The target is a bacterial DUF2795 domain-containing protein: MPEFYPPEPESDKKYPFGTKAILSVFKETKFPITRQEILQNYGNKEVEYKTGETMKVSEIFGDTKVDKFNSPDDLVQVFHEKLSQQ

The starting design is a 91-residue helical minibinder: MVEELRRKQERLFRRLKRIYEKEAKKYEPLMDDDMLDFMWNLFYDLEYMGKLIDRNKDNPEKIKSIREWYEQTKKSLNKFIKKLEEIARKQ

The two are predicted to dock like this:
Amino acid sequence: MPEFYPPEPESDKKYPFGTKAILSVFKETKFPITRQEILQNYGNKEVEYKTGETMKVSEIFGDTKVDKFNSPDDLVQVFHEKLSQQ
Amino acid sequence: MVEELRRKQERLFRRLKRIYEKEAKKYEPLMDDDMLDFMWNLFYDLEYMGKLIDRNKDNPEKIKSIREWYEQTKKSLNKFIKKLEEIARKQ
Repeated sequence: MPEFYPPEPESDKKYPFGTKAILSVFKETKFPITRQEILQNYGNKEVEYKTGETMKVSEIFGDTKVDKFNSPDDLVQVFHEKLSQQ
Repeated sequence: MVEELRRKQERLFRRLKRIYEKEAKKYEPLMDDDMLDFMWNLFYDLEYMGKLIDRNKDNPEKIKSIREWYEQTKKSLNKFIKKLEEIARKQ
């Protein structure tokens, strides 16, 4: 279950999916992190947000009003708010 | 209203856990990587959804966004169940 930070079984999938992808991309990130640091250091990373469709991290976080992220929870929240706008 | 969303999220999470234990676990070797990734993402979605409902319970705009996320997650679970039924039918 996700409550432990051990990985589920390994996958050869090129782009990680959804919420799991956000957590994976930022796995080694030290919090807090700013929106600008996200764009600079992670902007070109891609996540699959539905079958066969990807979005760059820069597209997810580039126009949010949130400037500082204190935990992975804040990243997941902004991600799903962006999807809601689609 | 927020309490209702939280109860819906808890019920959907229990449904996912039950499907995993009764059906998906035994067919796991037959799932391709996309299907496995999709299934485990449902667990992450529902875990974080519960946390974020609790954290944002006093913010109507954020709760509205989480409700839309819940509806999409419910649709995703139903799609996963249909795919699982297709695998089971072939056995």

The site combines a target loop around Lys13 and Phe17 with helical surfaces carrying Thr19, Lys20, Leu23 and the stretch from Asp73 to Glu81. The binder lays its second helix across them, with support from its third. All structures and effects here come from prediction, and no binding was measured. Each step mutates the reference, the best design so far.

## Step 1: F13W and Y48W

Binder Phe13, in helix 1, makes no steady contact, while Tyr48, in helix 2, packs against target Thr19, Leu23, Asp73 and Val76. Against the reference, the predicted outcome is a loss. Trp13 grazes target Tyr5 and Trp48 adds target Pro72, but the binder's Asp37 loses its salt bridge to target Lys20. The larger rings may disturb the fit, though either could be responsible.

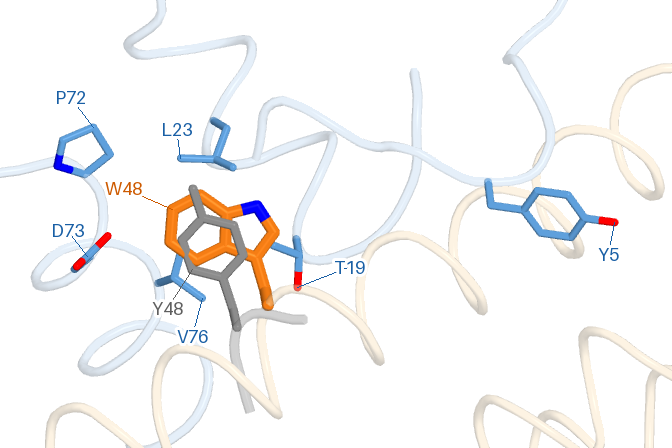
Y48W near target Thr19, Leu23, Pro72, Asp73 and Val76, with the old side chain gray, the new one orange and target residues blue. Here and below, any dashes link polar atoms that lie close in one sampled model; the text counts only contacts that most of the models share.

## Step 2: D45L and S65Y

Binder Asp45 hydrogen-bonds to target Thr19 and His80, and Ser65, in helix 3, brushes target His80, Glu81 and Ser84. The pair appears to compromise predicted binding severely. No reliable pose emerges. Leucine cannot make aspartate's hydrogen bonds and tyrosine may crowd the target helix, but the effects cannot be separated.

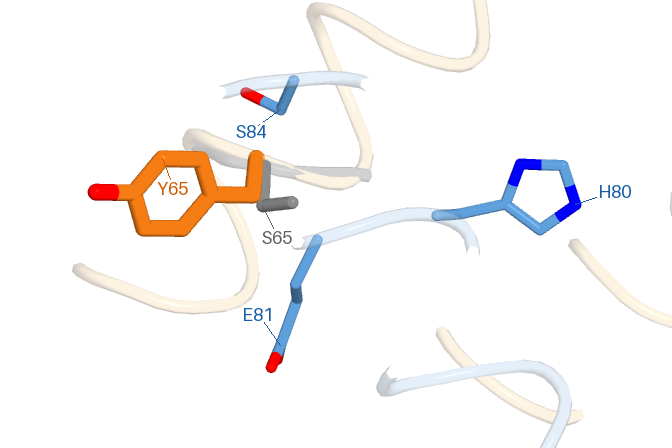
S65Y laid onto the reference pose, beside target His80, Glu81 and Ser84.

## Step 3: N41I

Binder Asn41, midway along helix 2, packs against target Phe17, Gly18 and Lys20 and hydrogen-bonds to the backbone of Thr19 and Lys20. With isoleucine here, the modelled binder plausibly binds much worse. Ile41 keeps only the Phe17 contact, probably because a hydrocarbon side chain cannot satisfy exposed backbone groups.

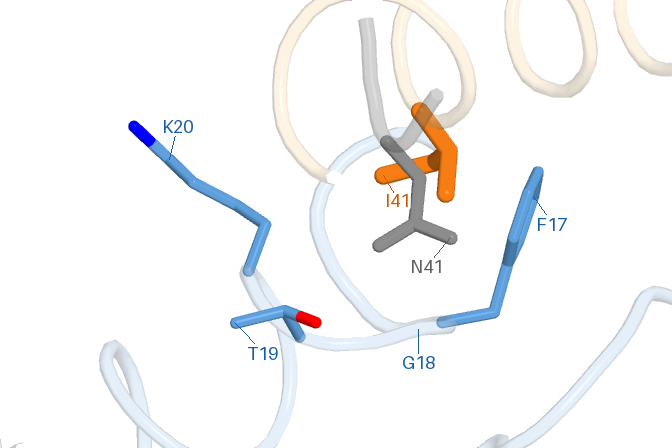
N41I beside target Phe17, Gly18, Thr19 and Lys20.

## Step 4: Y48I

Binder Tyr48 spans target Thr19, Leu23, Asp73 and Val76. The Y48I mutation enhances predicted affinity and becomes the reference. Ile48 touches only target Asp73 and Val76, while the binder's Asn41 gains a hydrogen bond to the backbone of target Phe17. A compact side chain may let helix 2 settle better than an aromatic ring does.

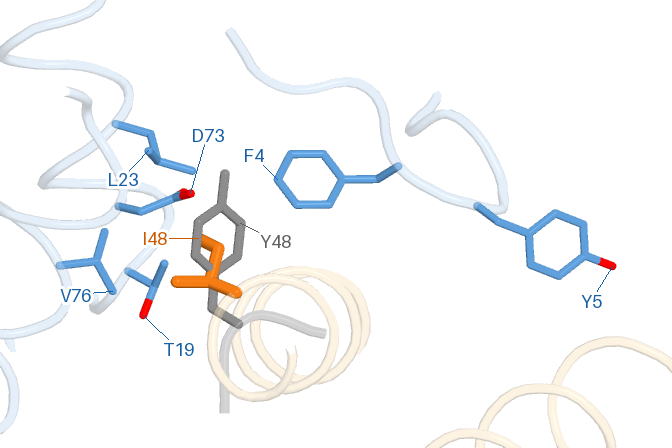
Y48I with target Thr19, Leu23, Asp73 and Val76.

## Step 5: N41D

Binder Asn41 now hydrogen-bonds to the backbone of target Phe17, Thr19 and Lys20. The computed outcome for N41D is a large loss. Asp41 keeps the Thr19 and Lys20 bonds and packs on Gly18, but drops the Phe17 bond. The position seems to need a neutral amide, which both donates and accepts hydrogen bonds; aspartate only accepts, and its charge is costly to bury.

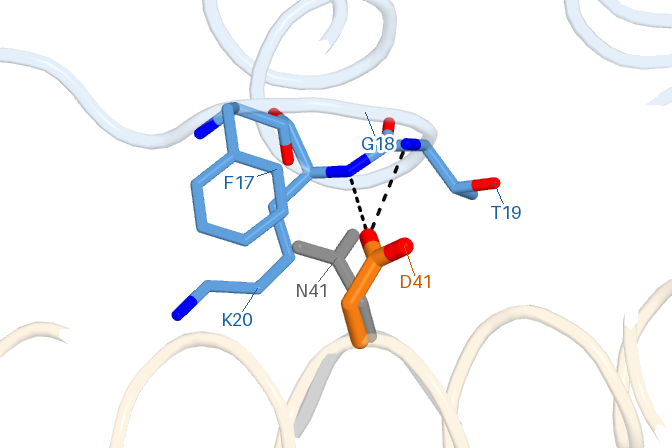
N41D beside target Phe17, Gly18, Thr19 and Lys20.

## Step 6: F43Y and I66M

Binder Phe43 lightly touches target Phe4 and Tyr5, and Ile66, in helix 3, grazes target Gln77. In the model, the mutations appear to weaken binding. Tyr43 packs more closely on both target rings and Met66 stays marginal, while the binder's Lys62 stops packing on target Gln77. These contacts do not clearly explain the decline.

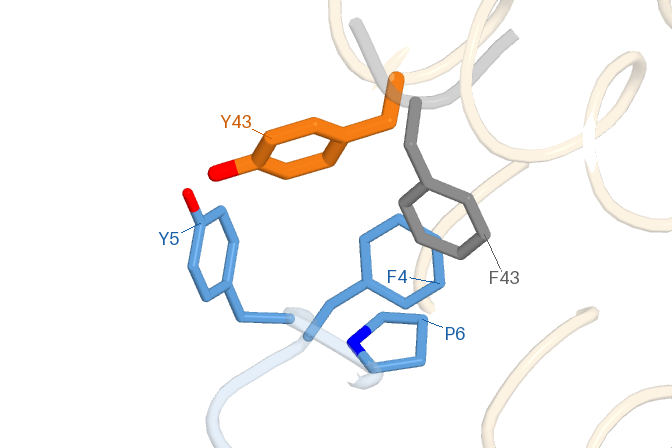
F43Y near target Phe4, Tyr5 and Pro6.

## Step 7: W40E and K62R

Binder Trp40 rests on target Pro6, Glu8 and Pro9. Lys62, in helix 3, packs on target Gln77 and forms a salt bridge with Glu81. With both mutations, the binder is expected to bind better, and it becomes the reference.

Glu40 keeps the proline contacts and adds a salt bridge to target Lys20. Arg62 keeps the Glu81 bridge and adds a hydrogen bond to Gln77. The binder's Asn56 and Glu68 also gain hydrogen bonds, to target Gln77 and Ser84 respectively. Both new side chains suit their partners, so either may drive the gain.

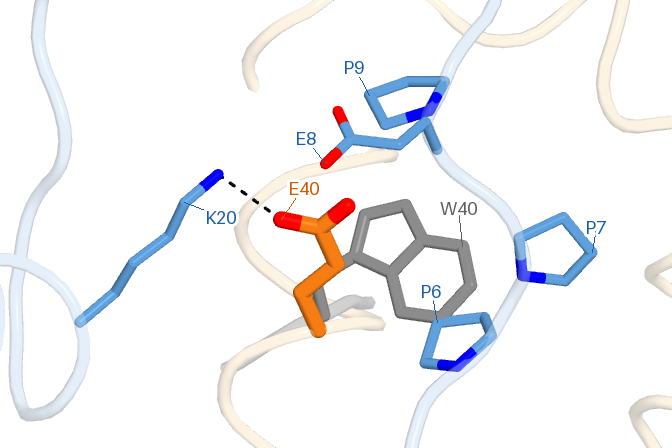
W40E among target Pro6, Glu8, Pro9 and Lys20.

## Step 8: F43V

Binder Phe43 now packs on target Phe4 and Pro6. The F43V mutation reduces predicted affinity. Val43 reaches only Phe4, and the hydrogen bonds from the binder's Asn56 and Glu68 disappear, although others form. Valine is probably too short to cover this nonpolar patch.

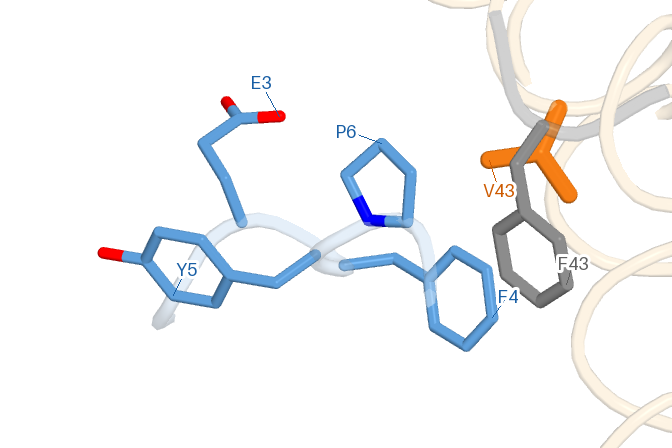
F43V near target Phe4, Tyr5 and Pro6.

## Step 9: R62K and I66F

Binder Arg62 engages target Gln77 and Glu81, while Ile66 only skims Gln77. Relative to the reference, the predicted outcome is a large loss. Lys62 keeps just the Glu81 salt bridge, and Phe66 packs on Gln77. Trading a hydrogen bond for a bulky ring may suit this polar spot poorly, but neither mutation is isolated.

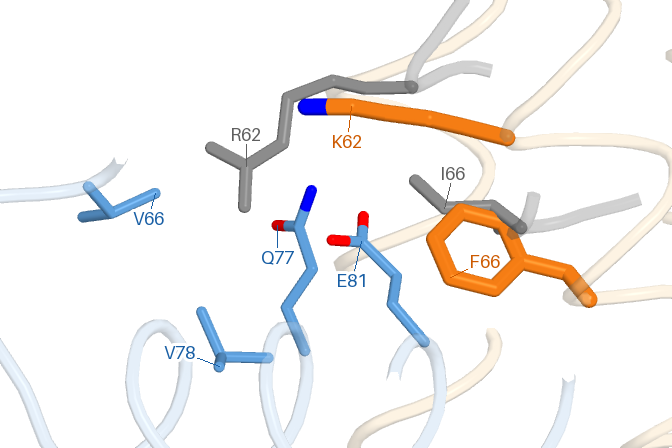
R62K and I66F with target Val66, Gln77, Val78 and Glu81.

## Step 10: E40D and L52F

Binder Glu40 packs on target Pro6 and Pro9 and pairs with Lys20, and Leu52, further along helix 2, packs on target Asp73 and Gln77. These mutations appear to damage modelled binding badly. The variant has no dependable pose. Aspartate may be too short for its partners, phenylalanine too large for its space, or both.

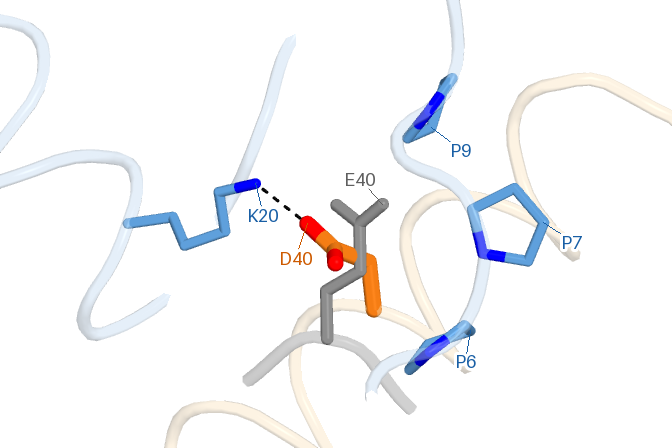
E40D with target Pro6, Pro7, Pro9 and Lys20.

## Step 11: E47D

Binder Glu47, in helix 2, makes only glancing contact with target Phe4. With aspartate here, the binder is expected to bind about the same, and the reference stays. Asp47 has no steady partner, suggesting that the original contact contributes little.

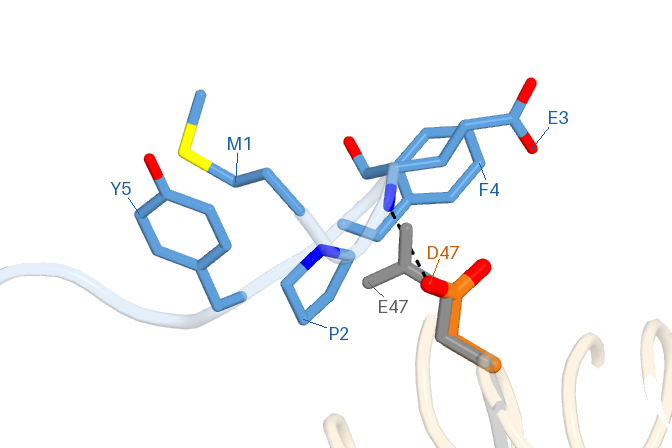
E47D near target Pro2, Glu3, Phe4 and Tyr5.

## Step 12: Y44R and W69F

Binder Tyr44 packs on target Lys20 and Leu23. Trp69, in helix 3, packs on target Val76 and His80 and hydrogen-bonds to His80. The pair sharply reduces predicted affinity. The pose shifts, Arg44 touches target Thr19 instead, and Phe69 keeps the packing without the hydrogen bond. That missing bond, or a positive charge near target Lys20, could be the cause.

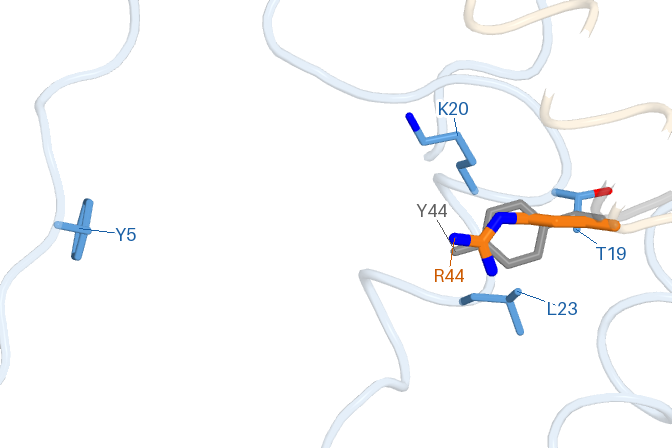
Y44R with target Tyr5, Thr19, Lys20 and Leu23.

## Step 13: I48Y

Binder Ile48 packs on target Asp73 and Val76, and this mutation restores the starting tyrosine. The computed outcome is a large loss. Tyr48 regains target Thr19 and Leu23, but the binder's Asn41 loses its bond to the target Phe17 backbone, mirroring step 4. The ring touches more of the target yet seems to keep the helix from seating well.

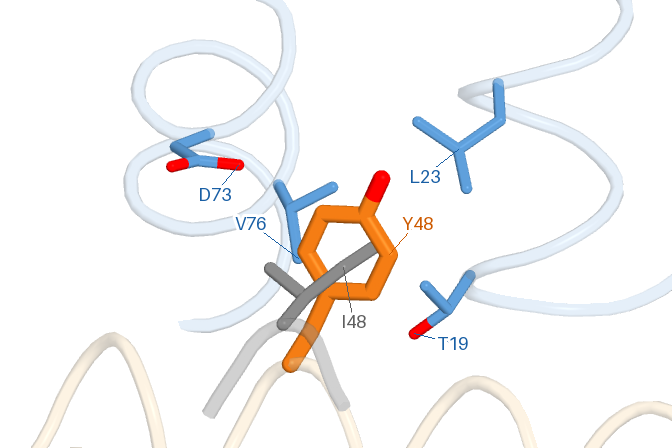
I48Y with target Thr19, Leu23, Asp73 and Val76.

## Step 14: E47G and K79L

Binder Glu47 grazes target Phe4, and Lys79, in helix 3, has no steady contact. The mutations appear neutral in the prediction and are not kept. Neither new residue engages the target. The binder's Asp37 loses its salt bridge to target Lys13, apparently at little cost.

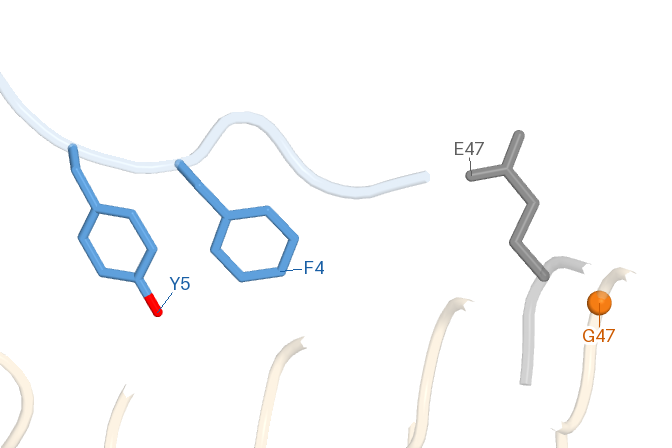
E47G near target Phe4 and Tyr5.

## Step 15: E21Q

Binder Glu21, in helix 1, has no lasting target contact. With glutamine here, the modelled binder plausibly binds about as well, leaving the reference unchanged. Gln21 also stays clear of the target, so the charge seems unimportant.

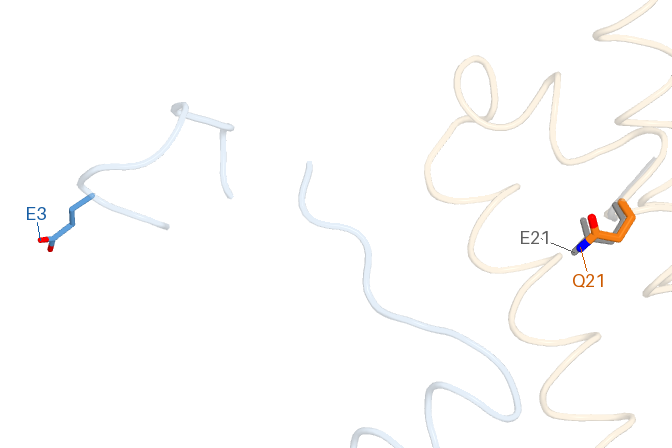
E21Q near target Glu3.

## Step 16: E21D

This mutation shortens the same unengaged binder Glu21 while keeping its charge. E21D is neutral for predicted affinity and is not kept. Asp21 finds no partner either, consistent with a position outside the interface.

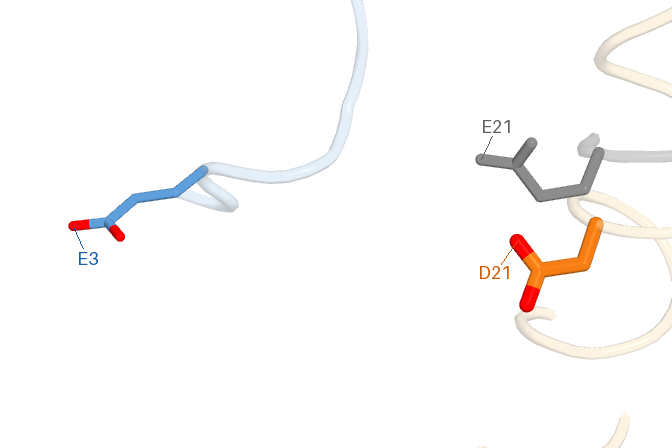
E21D near target Glu3.

## Step 17: E28D

Binder Glu28, in helix 1, just brushes target Pro7. The predicted outcome for E28D is a loss. Asp28 has no steady contact, and the binder's Asp37 disengages from target Lys13 and Phe17. So light an original contact hardly explains this; aspartate's weaker helix preference may contribute.

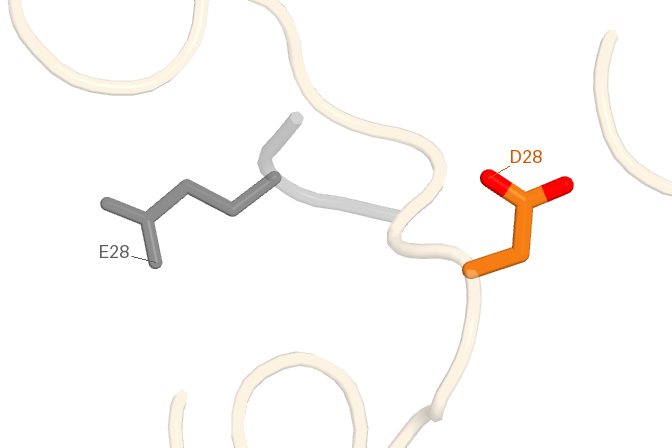
E28D with the old binder laid onto the new pose and no target residue close enough to draw.

## Step 18: K17V

Binder Lys17, in helix 1, lightly touches target Phe4. K17V appears to leave computed binding about the same, and the reference stands. Val17 packs on Phe4, but this peripheral nonpolar contact seems to add little.

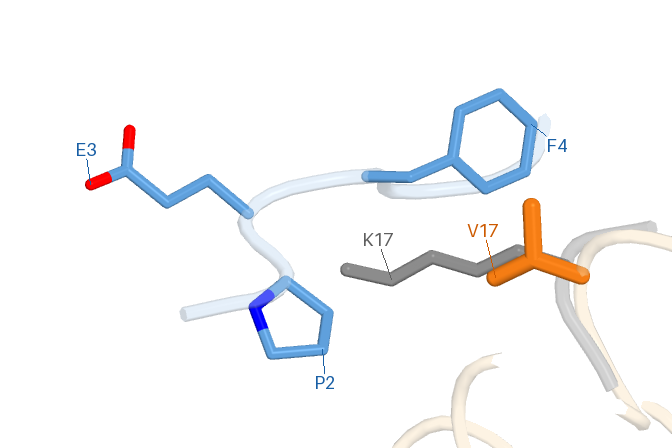
K17V near target Pro2, Glu3 and Phe4.

## Step 19: W69F

Binder Trp69 packs on target Val76 and His80 and hydrogen-bonds to His80. With phenylalanine as the only change, the binder is expected to bind much worse. Phe69 retains only the His80 packing, and the binder's Asn41 loses its bond to the target Thr19 backbone. Tryptophan's larger ring and NH group likely anchor the pose. This mutation alone could account for step 12, leaving the effect of Y44R unresolved.

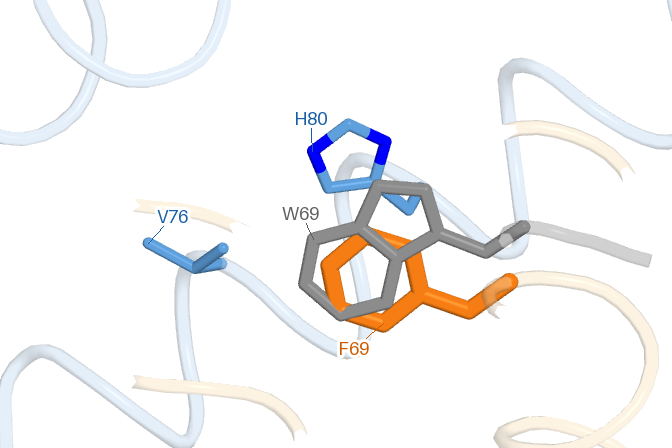
W69F with target Val76 and His80.

## What the target favors

The best design comes from step 7 and carries W40E, Y48I and K62R. It has a confidently modelled interface and is predicted to bind far better than the start.

Its sequence is: MVEELRRKQERLFRRLKRIYEKEAKKYEPLMDDDMLDFMENLFYDLEIMGKLIDRNKDNPERIKSIREWYEQTKKSLNKFIKKLEEIARKQ

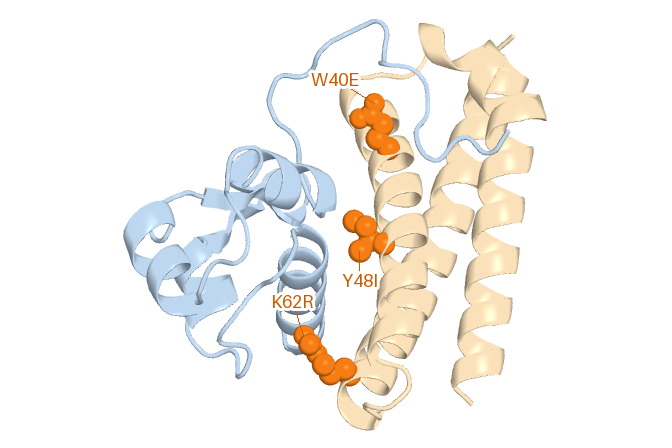
The final complex, with the target pale blue, the binder pale orange and the side chains that differ from the start as orange spheres.

The predictions most clearly favor three binder residues: asparagine at 41 to pair with the target backbone at Phe17, Thr19 and Lys20; compact isoleucine at 48 against target Asp73 and Val76; and tryptophan at 69 against target Val76 and His80. Phenylalanine at 43, covering target Phe4 and Pro6, also fares better than valine.

Around these, the favored design matches the target's charges. Binder Asp34, Asp37 and Glu40 face target Lys13 and Lys20, while binder Lys51, Arg55 and Arg62 face target Asp73 and Glu81. Glu40 and Arg62 are supported only as a pair. Binder Tyr44, Asp45 and Leu52 also sit in the interface, but none is tested alone.

The predictions argue against an aromatic ring at binder position 48, a hydrophobic or acidic replacement at 41, and shrinking 28, 43 or 69. Binder positions 17, 21, 47 and 79 tolerate the mutations tried, without benefit. Extra contact alone is a poor guide here: the model favors side chains that fit while preserving the hydrogen bonds to the target's backbone.